# Designing an antibody Fv against bacterial lactoylglutathione lyase

Target (residues written without a prefix): MKLEHVAIWTTDLERLKAYYTTYFLGVPNQKYTNPNTLFQSYFLTFGSGARLELMSKPEIPVNNNDTIDRQHLGIIHLAFGVPTKADVDQMALKLQTAGFKILRGPRITGDGYYEFETLDPDNNRIEVTTLA

Starting Fv (heavy chain H:, light chain L:, each numbered sequentially): VH: EVQLVESGGGLVQPGGSLRLSCAASGFTDDLEYTHWVRQAPGKGLEWVASINALFKKIYYADSVKGRFTISADTSKNTAYLQMNSLRAEDTAVYYCARFEFIGDTLTDYWGQGTLVTVSS VL: DIQMTQSPSSLSASVGDRVTITCRASQSIGKYLAWYQQKPGKAPKLLIYSVDNLTSGVPSRFSGSRSGTDFTLTISSLQPEDFATYYCQQIWGNPETFGQGTKVEIK

The two are predicted to dock like this:
């Protein structure tokens, strides 16, 4: 058994796809559209491992979780593994120079990882990590 | 050839308004993250505002919040700085700048600057 | 706001001298520090980003280093084209802030 994918709702499908393809080198499939419900989705692959499904349809309610100051119960973050500390540093710099603030790090964690945390365009928490 | 060209500077009275433009040409990417940086005569550099229009990331210096608005028209490859309620301390040369990675190397592009003078 | 305190405010040097400019952040900024060169009447030009990465076309006589919240720009052998004003900038926090500048003048 393996985790095949995780799915997230968005109000701007193309913007969220652009984020993950540009900075995380996600490879999108062809967009799916359900003509009856106007549901749309992409699946992104990141080499091996689980895929990320991005989904939209009309009138999805906004997220009430405060991902910045006061997190709620539920899925907290997505974590992306990279090969080296230099890769962690370069990704953090690319995001920072594009206007995506680094919430914490890069730093060595208590459990021996080198990582930083950021937010995607929909304020989902993202971790980029490697073994220290 | 890659260029950034500022326009819209001039003389204005305190409390007045100006709109600066930063026209980009020769870039192979969309106009993603544009900064305005100003320099008062004989003084140092001060960051003013930034926009990433694709991802709607907009930031302002505290000294201009509520008075200045940064925007972009991606179809014209142009960023704007709307300056309202101008004060004498806003007198400066205003530069637009763009930073992008060519491979793994960060590269900067700057316009020539446009002078804004706020005086009675 | 994160304050960037740059020193000295000016210095005089001769061609061939080793020049060192320092910048201190008021709080931790990690590696999010850049150095710029500006000549009179011109826009600034990026020299170094992330403490010690030279941008394209910058001569190897320029280098950067960090010790905690102290950052250093070094010109190992000053050349005639290096007489300019130098600024540090942090990009960790908002507002992104510059140091006050260091004017490097011919002796």
């Amino acid at each position: 058994m393996k985790l095949e994918h995780v799915a997230i709702w968005t109000t701007d499908l193309e913007r969220l796809k652009a984020y993950y393809t540009t900075y995380f080198l996600g490879v999108p499939n062809q967009k799916y559209t359900n003509p009856n419900t106007l549901f749309q989705s992409y699946f992104l692959t990141f080499g091996s491992g689980a895929r990320l499904e991005l989904m939209s349809k009309p009138e999805i309610p906004v997220n009430n979780n405060d991902t910045i100051d006061r997190q709620h119960l539920g899925i907290i973050h997505l974590a992306f593994g990279v090969p080296t500390k230099a890769d962690v540093d370069q990704m953090a710099l690319k995001l920072q120079t594009a206007g995506f603030k680094i919430l914490r790090g890069p730093r060595i964690t208590g459990d021996g990882y080198y990582e930083f945390e950021t937010l995607d365009p929909d304020n989902n928490r993202i971790e980029v990590t490697t073994l220290a | 050839e890659v260029q950034l060209v500022e326009s819209g500077g001039g003389l204005v009275q305190p409390g007045g308004s100006l709109r600066l433009s930063c026209a980009a040409s020769g870039f192979t990417d969309d106009l993603e993250y544009t900064h305005w940086v100003r320099q008062a005569p004989g003084k140092g550099l001060e960051w003013v505002a930034s926009i990433n229009a694709l991802f709607k990331k907009i930031y302002y210096a505290d000294s201009v919040k509520g008075r200045f608005t940064i925007s972009a028209d991606t179809s014209k490859n142009t960023a704007y700085l709307q300056m309202n309620s101008l004060r004498a301390e806003d007198t400066a040369v205003y530069y637009c700048a763009r930073f992008e990675f060519i491979g793994d190397t960060l590269t900067d592009y700057w316009g020539q600057g446009t002078l804004v003078t706020v005086s009675s | 706001d994160i304050q960037m305190t740059q020193s000295p405010s000016s210095l005089s040097a001769s061609v061939g001298d080793r020049v060192t400019i320092t910048c201190r952040a008021s709080q931790s900024i990690g590696k999010y520090l850049a150095w710029y060169q500006q000549k009179p009447g011109k826009a600034p030009k990026l020299l170094i980003y992330s403490v010690d990465n030279l941008t394209s076309g910058v001569p190897s006589r320029f280098s950067g280093s960090r010790s905690g919240t102290d950052f250093t720009l070094t010109i190992s052998s000053l050349q005639p084209e290096d007489f300019a004003t130098y600024y540090c900038q942090q990009i960790w926090g908002n507002p992104e802030t510059f140091g006050q500048g260091t004017k490097v003048e011919i002796k």

All structures and binding effects here are computed judgements of a modelled interface, not measurements.

## Design 1: H:Phe55Asp, H:Tyr59Asp, L:Asn94Asp

Q: What do aspartates do in CDR-H2 and CDR-L3?

A: They are predicted to weaken binding greatly, and no reliable pose emerges. In the starting design, H:Phe55 lies against target Arg15, Ala18, Tyr19, Tyr23 and Phe100, while H:Tyr59 hydrogen-bonds to the Gly99 backbone. Small charged groups probably suit this largely nonpolar surface poorly. The starting design remains the current lead.

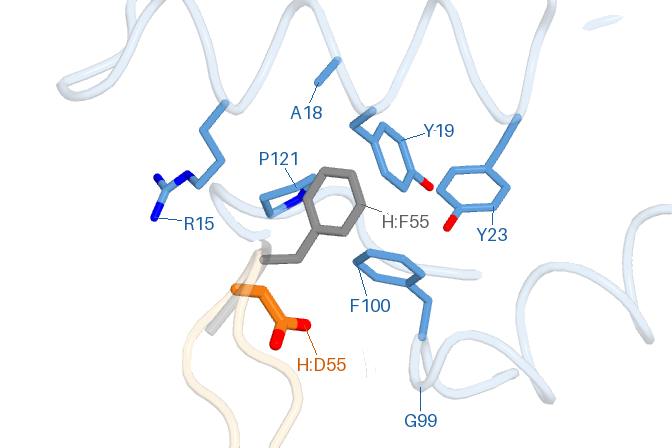
H:Phe55Asp near target Arg15, Tyr19 and Phe100, with the old side chain gray, the new one orange and target residues blue. Each close-up shows one of several predicted models, with close polar atoms joined by dashes; a bond that most other predictions lack is treated as absent in the text.

## Design 2: H:Phe55Ile, L:Ser50Met

Q: How do two aliphatic replacements fare?

A: Predicted binding weakens. H:Ile55 keeps Arg15, Tyr19 and Phe100 but loses Ala18 and Tyr23, perhaps because a branched chain covers less than a ring. L:Met50 in CDR-L2 gains contact with Leu93 and neighbouring binder residues pick up others, apparently without compensating.

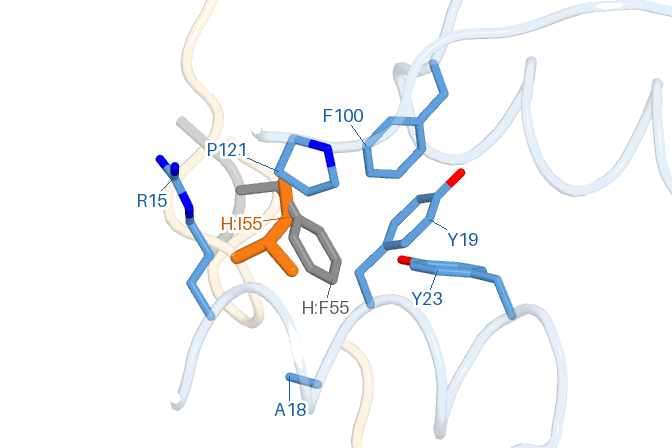
H:Phe55Ile near target Ala18, Tyr19, Tyr23 and Phe100.

## Design 3: H:Leu106Val, L:Asn94Ser

Q: What follows from smaller side chains in CDR-H3 and CDR-L3?

A: The pair is predicted to weaken binding. Both positions only graze the target, before and after. L:Ile91 stops packing against Gln96, but the contacts offer little further explanation.

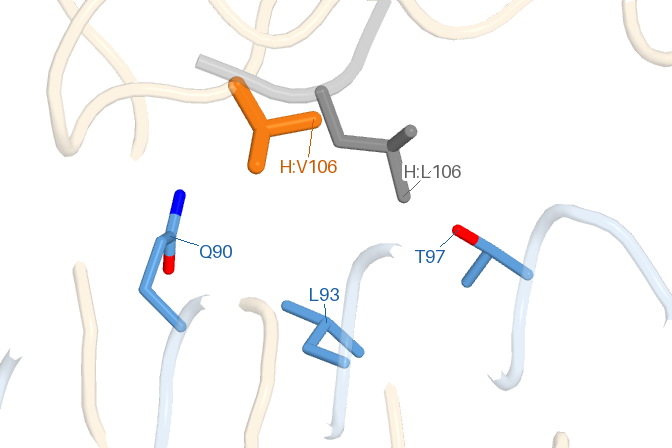
H:Leu106Val near target Gln90, Leu93 and Thr97.

## Design 4: H:Tyr33Phe, H:Phe55Ile

Q: What if a CDR-H1 hydroxyl and a CDR-H2 ring are removed together?

A: A large loss of binding is predicted. H:Phe33 retains the tyrosine's contacts with Thr97, Ala98 and Gly99. H:Ile55 now reaches only Arg15 and Phe100, and H:Lys57 leaves Gly99. Poorer coverage by CDR-H2 may contribute.

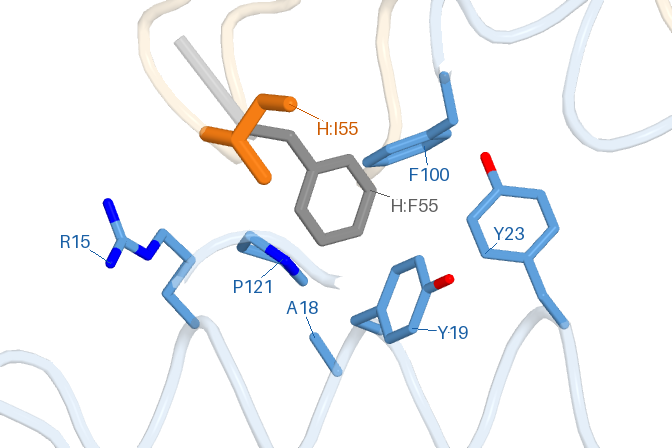
H:Phe55Ile near target Arg15, Tyr19 and Phe100.

## Design 5: H:Phe55Tyr, H:Tyr59Thr, H:Gly103Phe

Q: How does the heavy chain respond to redistributed aromatics?

A: This is predicted to weaken binding sharply. H:Tyr55 keeps most of the phenylalanine's partners, trading Ala18 for Pro121. H:Thr59 loses the Gly99 hydrogen bond, probably being too short, and H:Phe103 in CDR-H3 finds no stable partner.

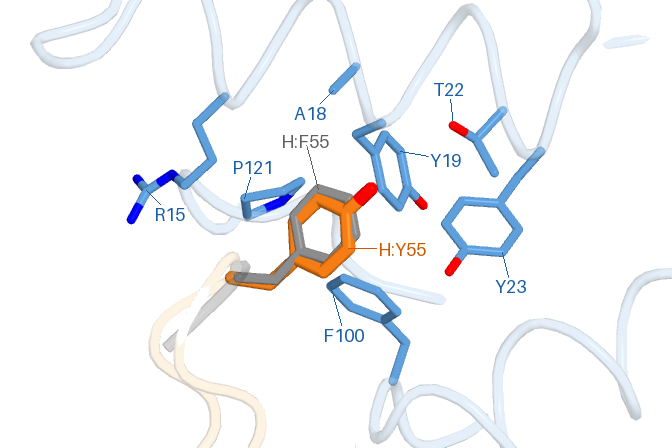
H:Phe55Tyr near target Tyr19, Tyr23, Phe100 and Pro121.

## Design 6: H:Tyr59Asp, L:Tyr49Val

Q: What happens when two tyrosines become shorter residues?

A: Binding is expected to weaken. L:Val49, in the framework, still meets Leu93. H:Asp59 loses hold of Gly99, and L:Trp92 loses its backbone hydrogen bond to Gln96. Again, reach seems to matter at H:59.

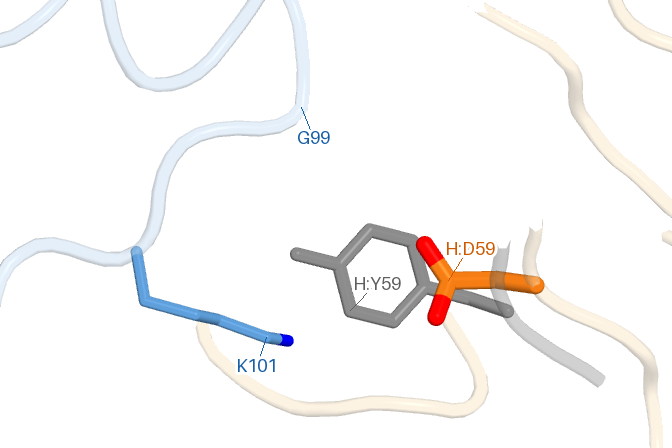
H:Tyr59Asp near target Gly99 and Lys101.

## Design 7: L:Gly30Tyr, L:Trp92Tyr

Q: What do tyrosines do in CDR-L1 and CDR-L3?

A: Together they are predicted to strengthen binding. L:Tyr30 lies against Arg104 and Gly105, where glycine made no lasting contact. L:Tyr92 keeps Ile102 and exchanges a hydrogen bond with Gln96 for one to the Leu103 backbone. Nearby, L:Tyr32 gains Ile102 and bonds to the Gly105 backbone.

Tyrosine plausibly suits this target loop by offering both a flat ring and a hydroxyl for exposed backbone. Both replacements carry forward into the current lead.

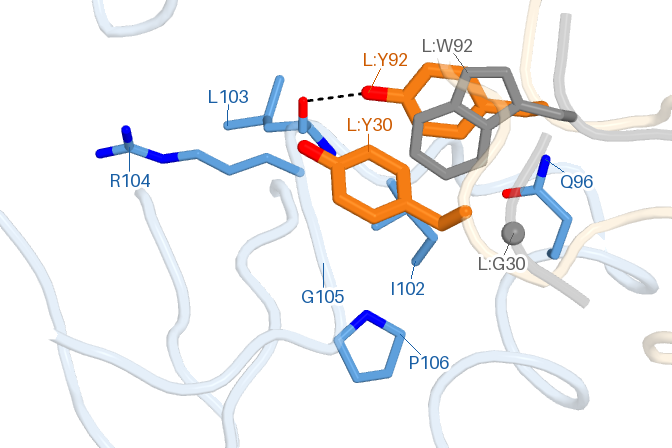
L:Trp92Tyr and L:Gly30Tyr beside target Ile102, Leu103, Arg104 and Gly105.

## Design 8: H:Asn52Tyr, H:Phe55His, H:Lys57Arg

Q: How does this remodelling of CDR-H2 turn out?

A: It is predicted to weaken binding greatly. H:Tyr52 touches Ala98 and Gly99 but lacks asparagine's bond to the Ala98 backbone. The smaller, more polar H:His55 keeps only Phe100, which H:Arg57 no longer holds. H:Tyr33 and H:Tyr59 also lose packing, suggesting wider disruption.

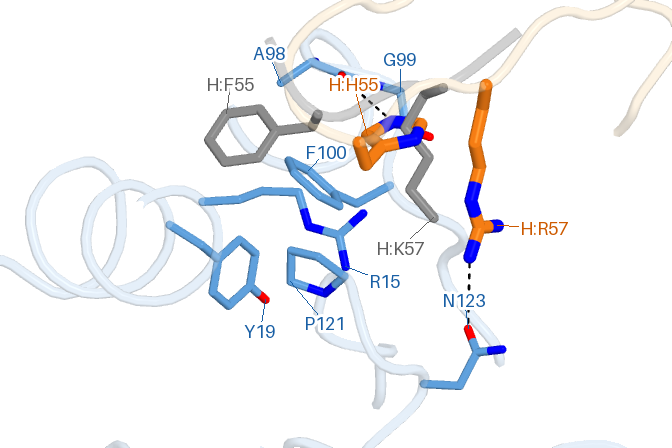
H:Phe55His and H:Lys57Arg near target Tyr19, Gly99 and Phe100.

## Design 9: H:Tyr59Trp, L:Tyr32Asn, L:Glu96Tyr

Q: What comes of enlarging one ring, removing another and adding a third?

A: Predicted binding falls steeply. H:Trp59 touches Gly99 without the hydrogen bond. L:Asn32 bonds to Gln96 and Gly105 but gives up the ring's packing against Ala92, Ile102 and Pro106. L:Tyr96 in CDR-L3 replaces a salt bridge to Lys101 with a bond to the target's Gln96 backbone. The new polar contacts apparently cannot offset these losses.

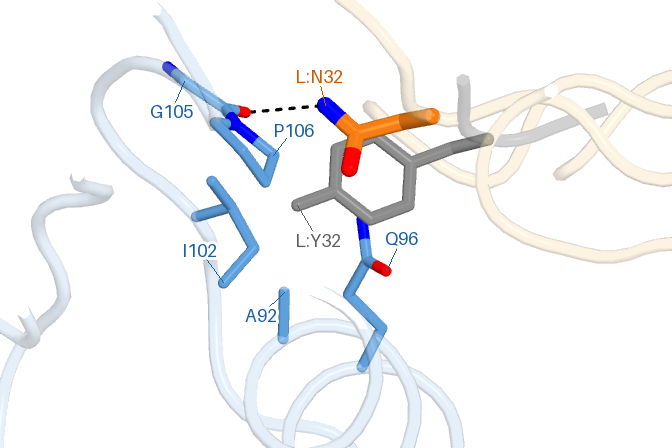
L:Tyr32Asn near target Gln96, Ile102, Gly105 and Pro106.

## Design 10: H:Phe101Leu, L:Ile91Tyr

Q: What if CDR-H3 loses a ring and CDR-L3 gains one?

A: Predicted binding is essentially unchanged, so the current lead stays. H:Leu101 keeps Leu93 and Lys94 on a target helix but loses Gln90 and Thr97. L:Tyr91 still packs against Gln96, without the earlier backbone hydrogen bond. Both may be tolerated, or their effects may cancel.

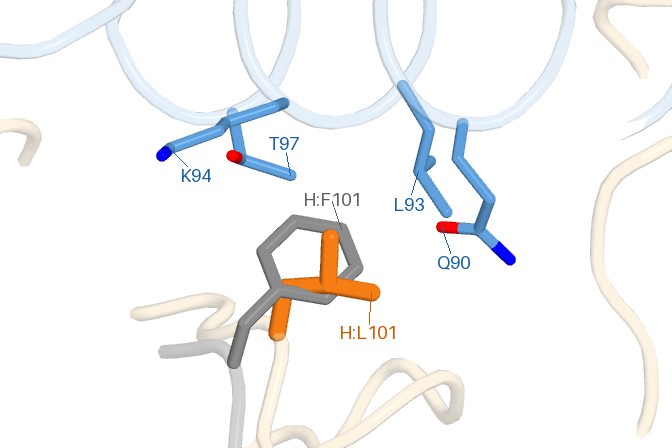
H:Phe101Leu near target Gln90, Leu93, Lys94 and Thr97.

## Design 11: H:Asn52Ile, H:Lys56Trp, H:Phe101Met

Q: How do these hydrophobic heavy-chain replacements perform?

A: They are predicted to weaken binding severely. H:Ile52 touches Gly99 and Phe100, but its side chain cannot hydrogen-bond to Ala98, and H:Tyr59 loses Gly99. H:Trp56 removes a positive charge near Arg15 yet makes no stable contact. H:Met101 retains only Thr97. Losing the backbone anchors probably contributes.

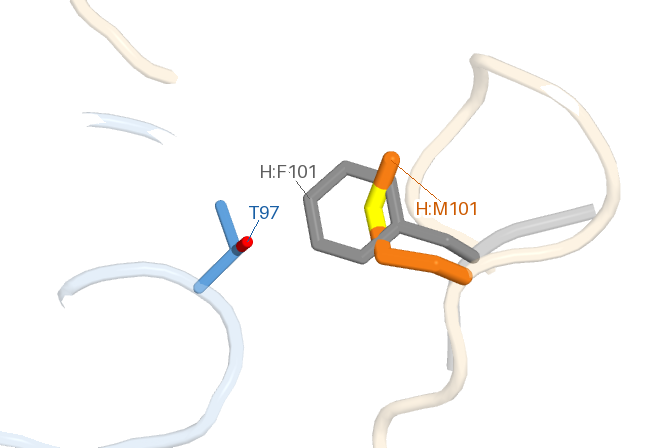
H:Phe101Met near target Thr97, with the old binder superimposed on the new pose.

## Design 12: H:Phe55Ala, L:Tyr30Leu, L:Tyr92Arg

Q: What results from replacing rings in both chains?

A: Binding is expected to weaken greatly, and the pose is too uncertain to read. The original rings cover the patch around Tyr19 and the loop from Ile102 to Gly105, so both regions probably lose support.

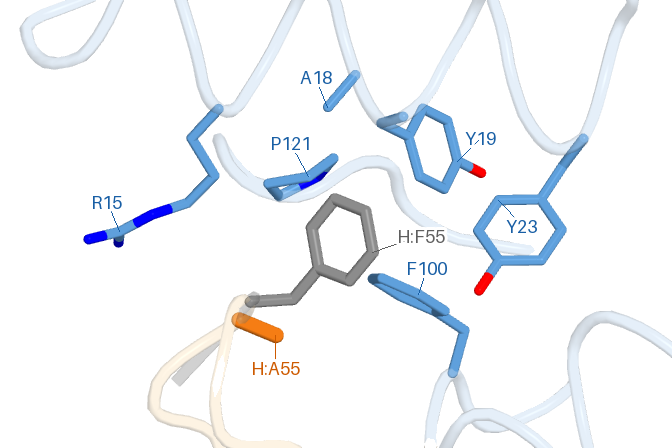
H:Phe55Ala near target Tyr19, Tyr23 and Phe100, with the variant superimposed on the earlier design's pose.

## Design 13: H:Leu31Lys, L:Ile91Tyr

Q: What does a CDR-H1 lysine do alongside the CDR-L3 tyrosine?

A: The pair is predicted to weaken binding drastically, leaving no dependable pose. L:Ile91Tyr appeared in design 10 without net harm, so suspicion falls on the new charge. However, H:Leu31 has no stable target contact in the current lead, and the cause remains unclear.

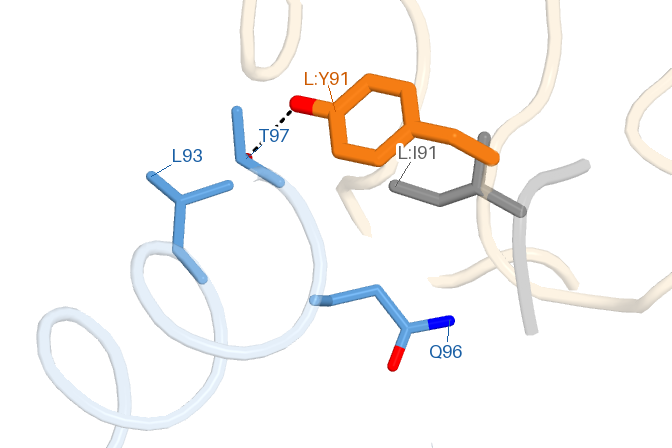
L:Ile91Tyr near target Leu93, Gln96 and Thr97.

## Design 14: H:Tyr33Met, H:Lys57Ile, L:Ile91Tyr

Q: How does the same tyrosine fare with nonpolar residues in CDR-H1 and CDR-H2?

A: This combination is predicted to strengthen binding. H:Met33 keeps Ala98 and Gly99 while releasing Thr97. H:Ile57 covers Gly99 as well as Phe100, where an uncharged side chain plausibly fits better than lysine. L:Tyr91 preserves both the packing and the backbone bond with Gln96.

Elsewhere, H:Leu31 meets Thr22 and H:Asp104 packs against Gln90, though L:Lys31 loses a salt bridge to Asp89. No single replacement can claim the gain, and all three carry forward into the current lead.

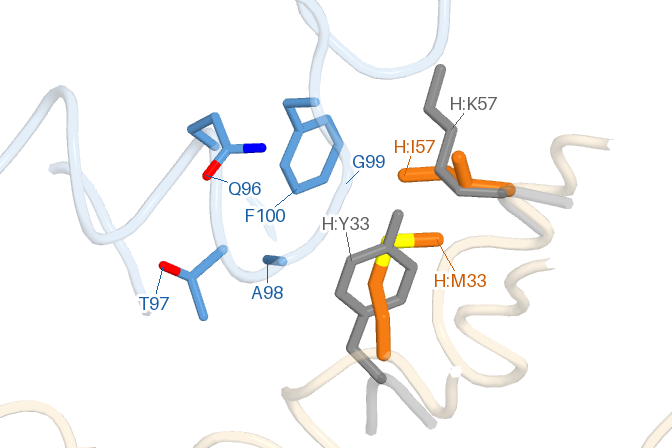
H:Tyr33Met and H:Lys57Ile near target Ala98, Gly99 and Phe100.

## Design 15: H:Phe55Gln, H:Lys56His, L:Tyr49Met

Q: What do polar CDR-H2 replacements and a framework methionine do?

A: Weaker binding is predicted. H:Gln55 keeps only Phe100. H:His56 packs against and bonds to Arg15, but forfeits the salt bridge that H:Lys56 makes with Asp12 in the current lead. L:Met49 merely brushes Leu93. Reduced nonpolar coverage is a likely factor.

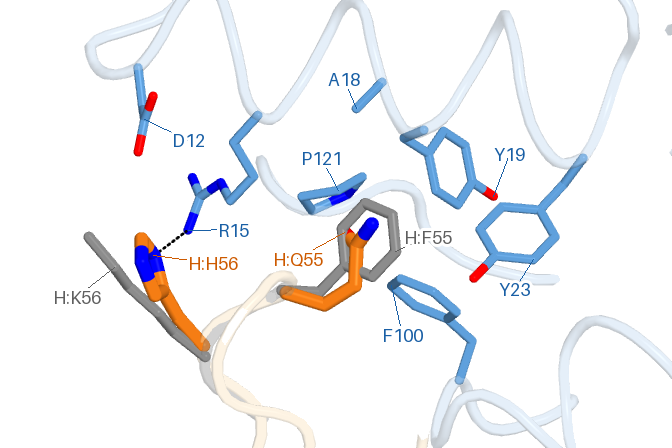
H:Phe55Gln and H:Lys56His near target Asp12, Arg15, Tyr19 and Phe100.

## Design 16: H:Met33Val, L:Asn53Thr

Q: What is the effect of branched residues in CDR-H1 and CDR-L2?

A: Predicted binding holds about level, and the current lead stays. H:Val33 keeps Ala98 but loses Gly99, suggesting some latitude in size here. L:53 has no lasting target contact in either form.

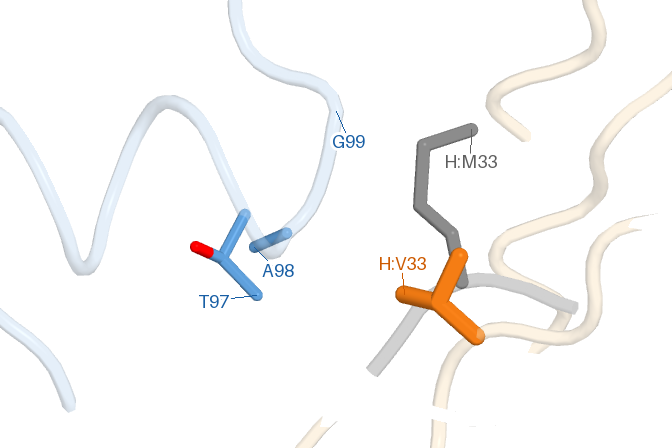
H:Met33Val near target Thr97, Ala98 and Gly99.

## The final design

Design 14 is the best overall, with a confidently modelled interface and predicted binding far stronger than at the start. It carries H:Tyr33Met, H:Lys57Ile, L:Gly30Tyr, L:Ile91Tyr and L:Trp92Tyr.

Final sequence: VH: EVQLVESGGGLVQPGGSLRLSCAASGFTDDLEMTHWVRQAPGKGLEWVASINALFKIIYYADSVKGRFTISADTSKNTAYLQMNSLRAEDTAVYYCARFEFIGDTLTDYWGQGTLVTVSS VL: DIQMTQSPSSLSASVGDRVTITCRASQSIYKYLAWYQQKPGKAPKLLIYSVDNLTSGVPSRFSGSRSGTDFTLTISSLQPEDFATYYCQQYYGNPETFGQGTKVEIK

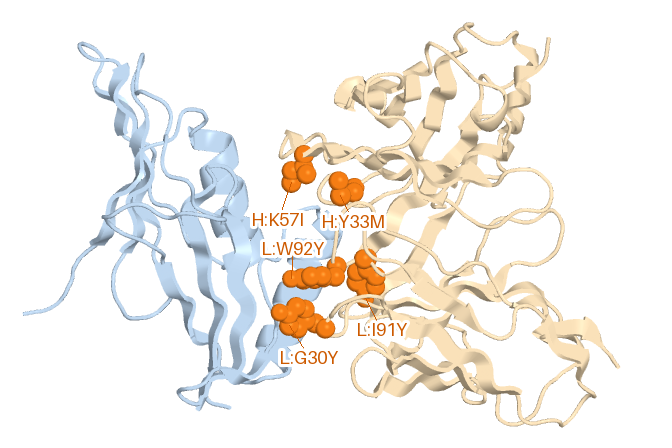
The final complex, with the target pale blue, the binder pale orange and side chains that differ from the start as orange spheres.

## What this target wants from a binder

The predictions favor phenylalanine at H:55, spanning target Arg15, Ala18, Tyr19, Tyr23 and Phe100. Every design replacing it fares worse, though always with other changes present. Around Ala98 to Phe100, they favor H:Asn52 and H:Tyr59 for backbone hydrogen bonds, with nonpolar packing from H:Ile57 and methionine or valine at H:33. H:Lys56 supplies a charge partner for Asp12.

Along the helix from Gln90 to Thr97, the preferred arrangement uses phenylalanine or perhaps leucine at H:101, the H:Asp104 backbone, L:Tyr49 and L:Tyr91. For the loop from Ile102 to Pro106, it uses tyrosines at L:30, L:32 and L:92.

The predictions argue against small or polar residues at H:55, against losing the hydrogen bonds to the Ala98 and Gly99 backbone, against stripping rings from the loop-facing light-chain positions and, tentatively, against lysine at H:31.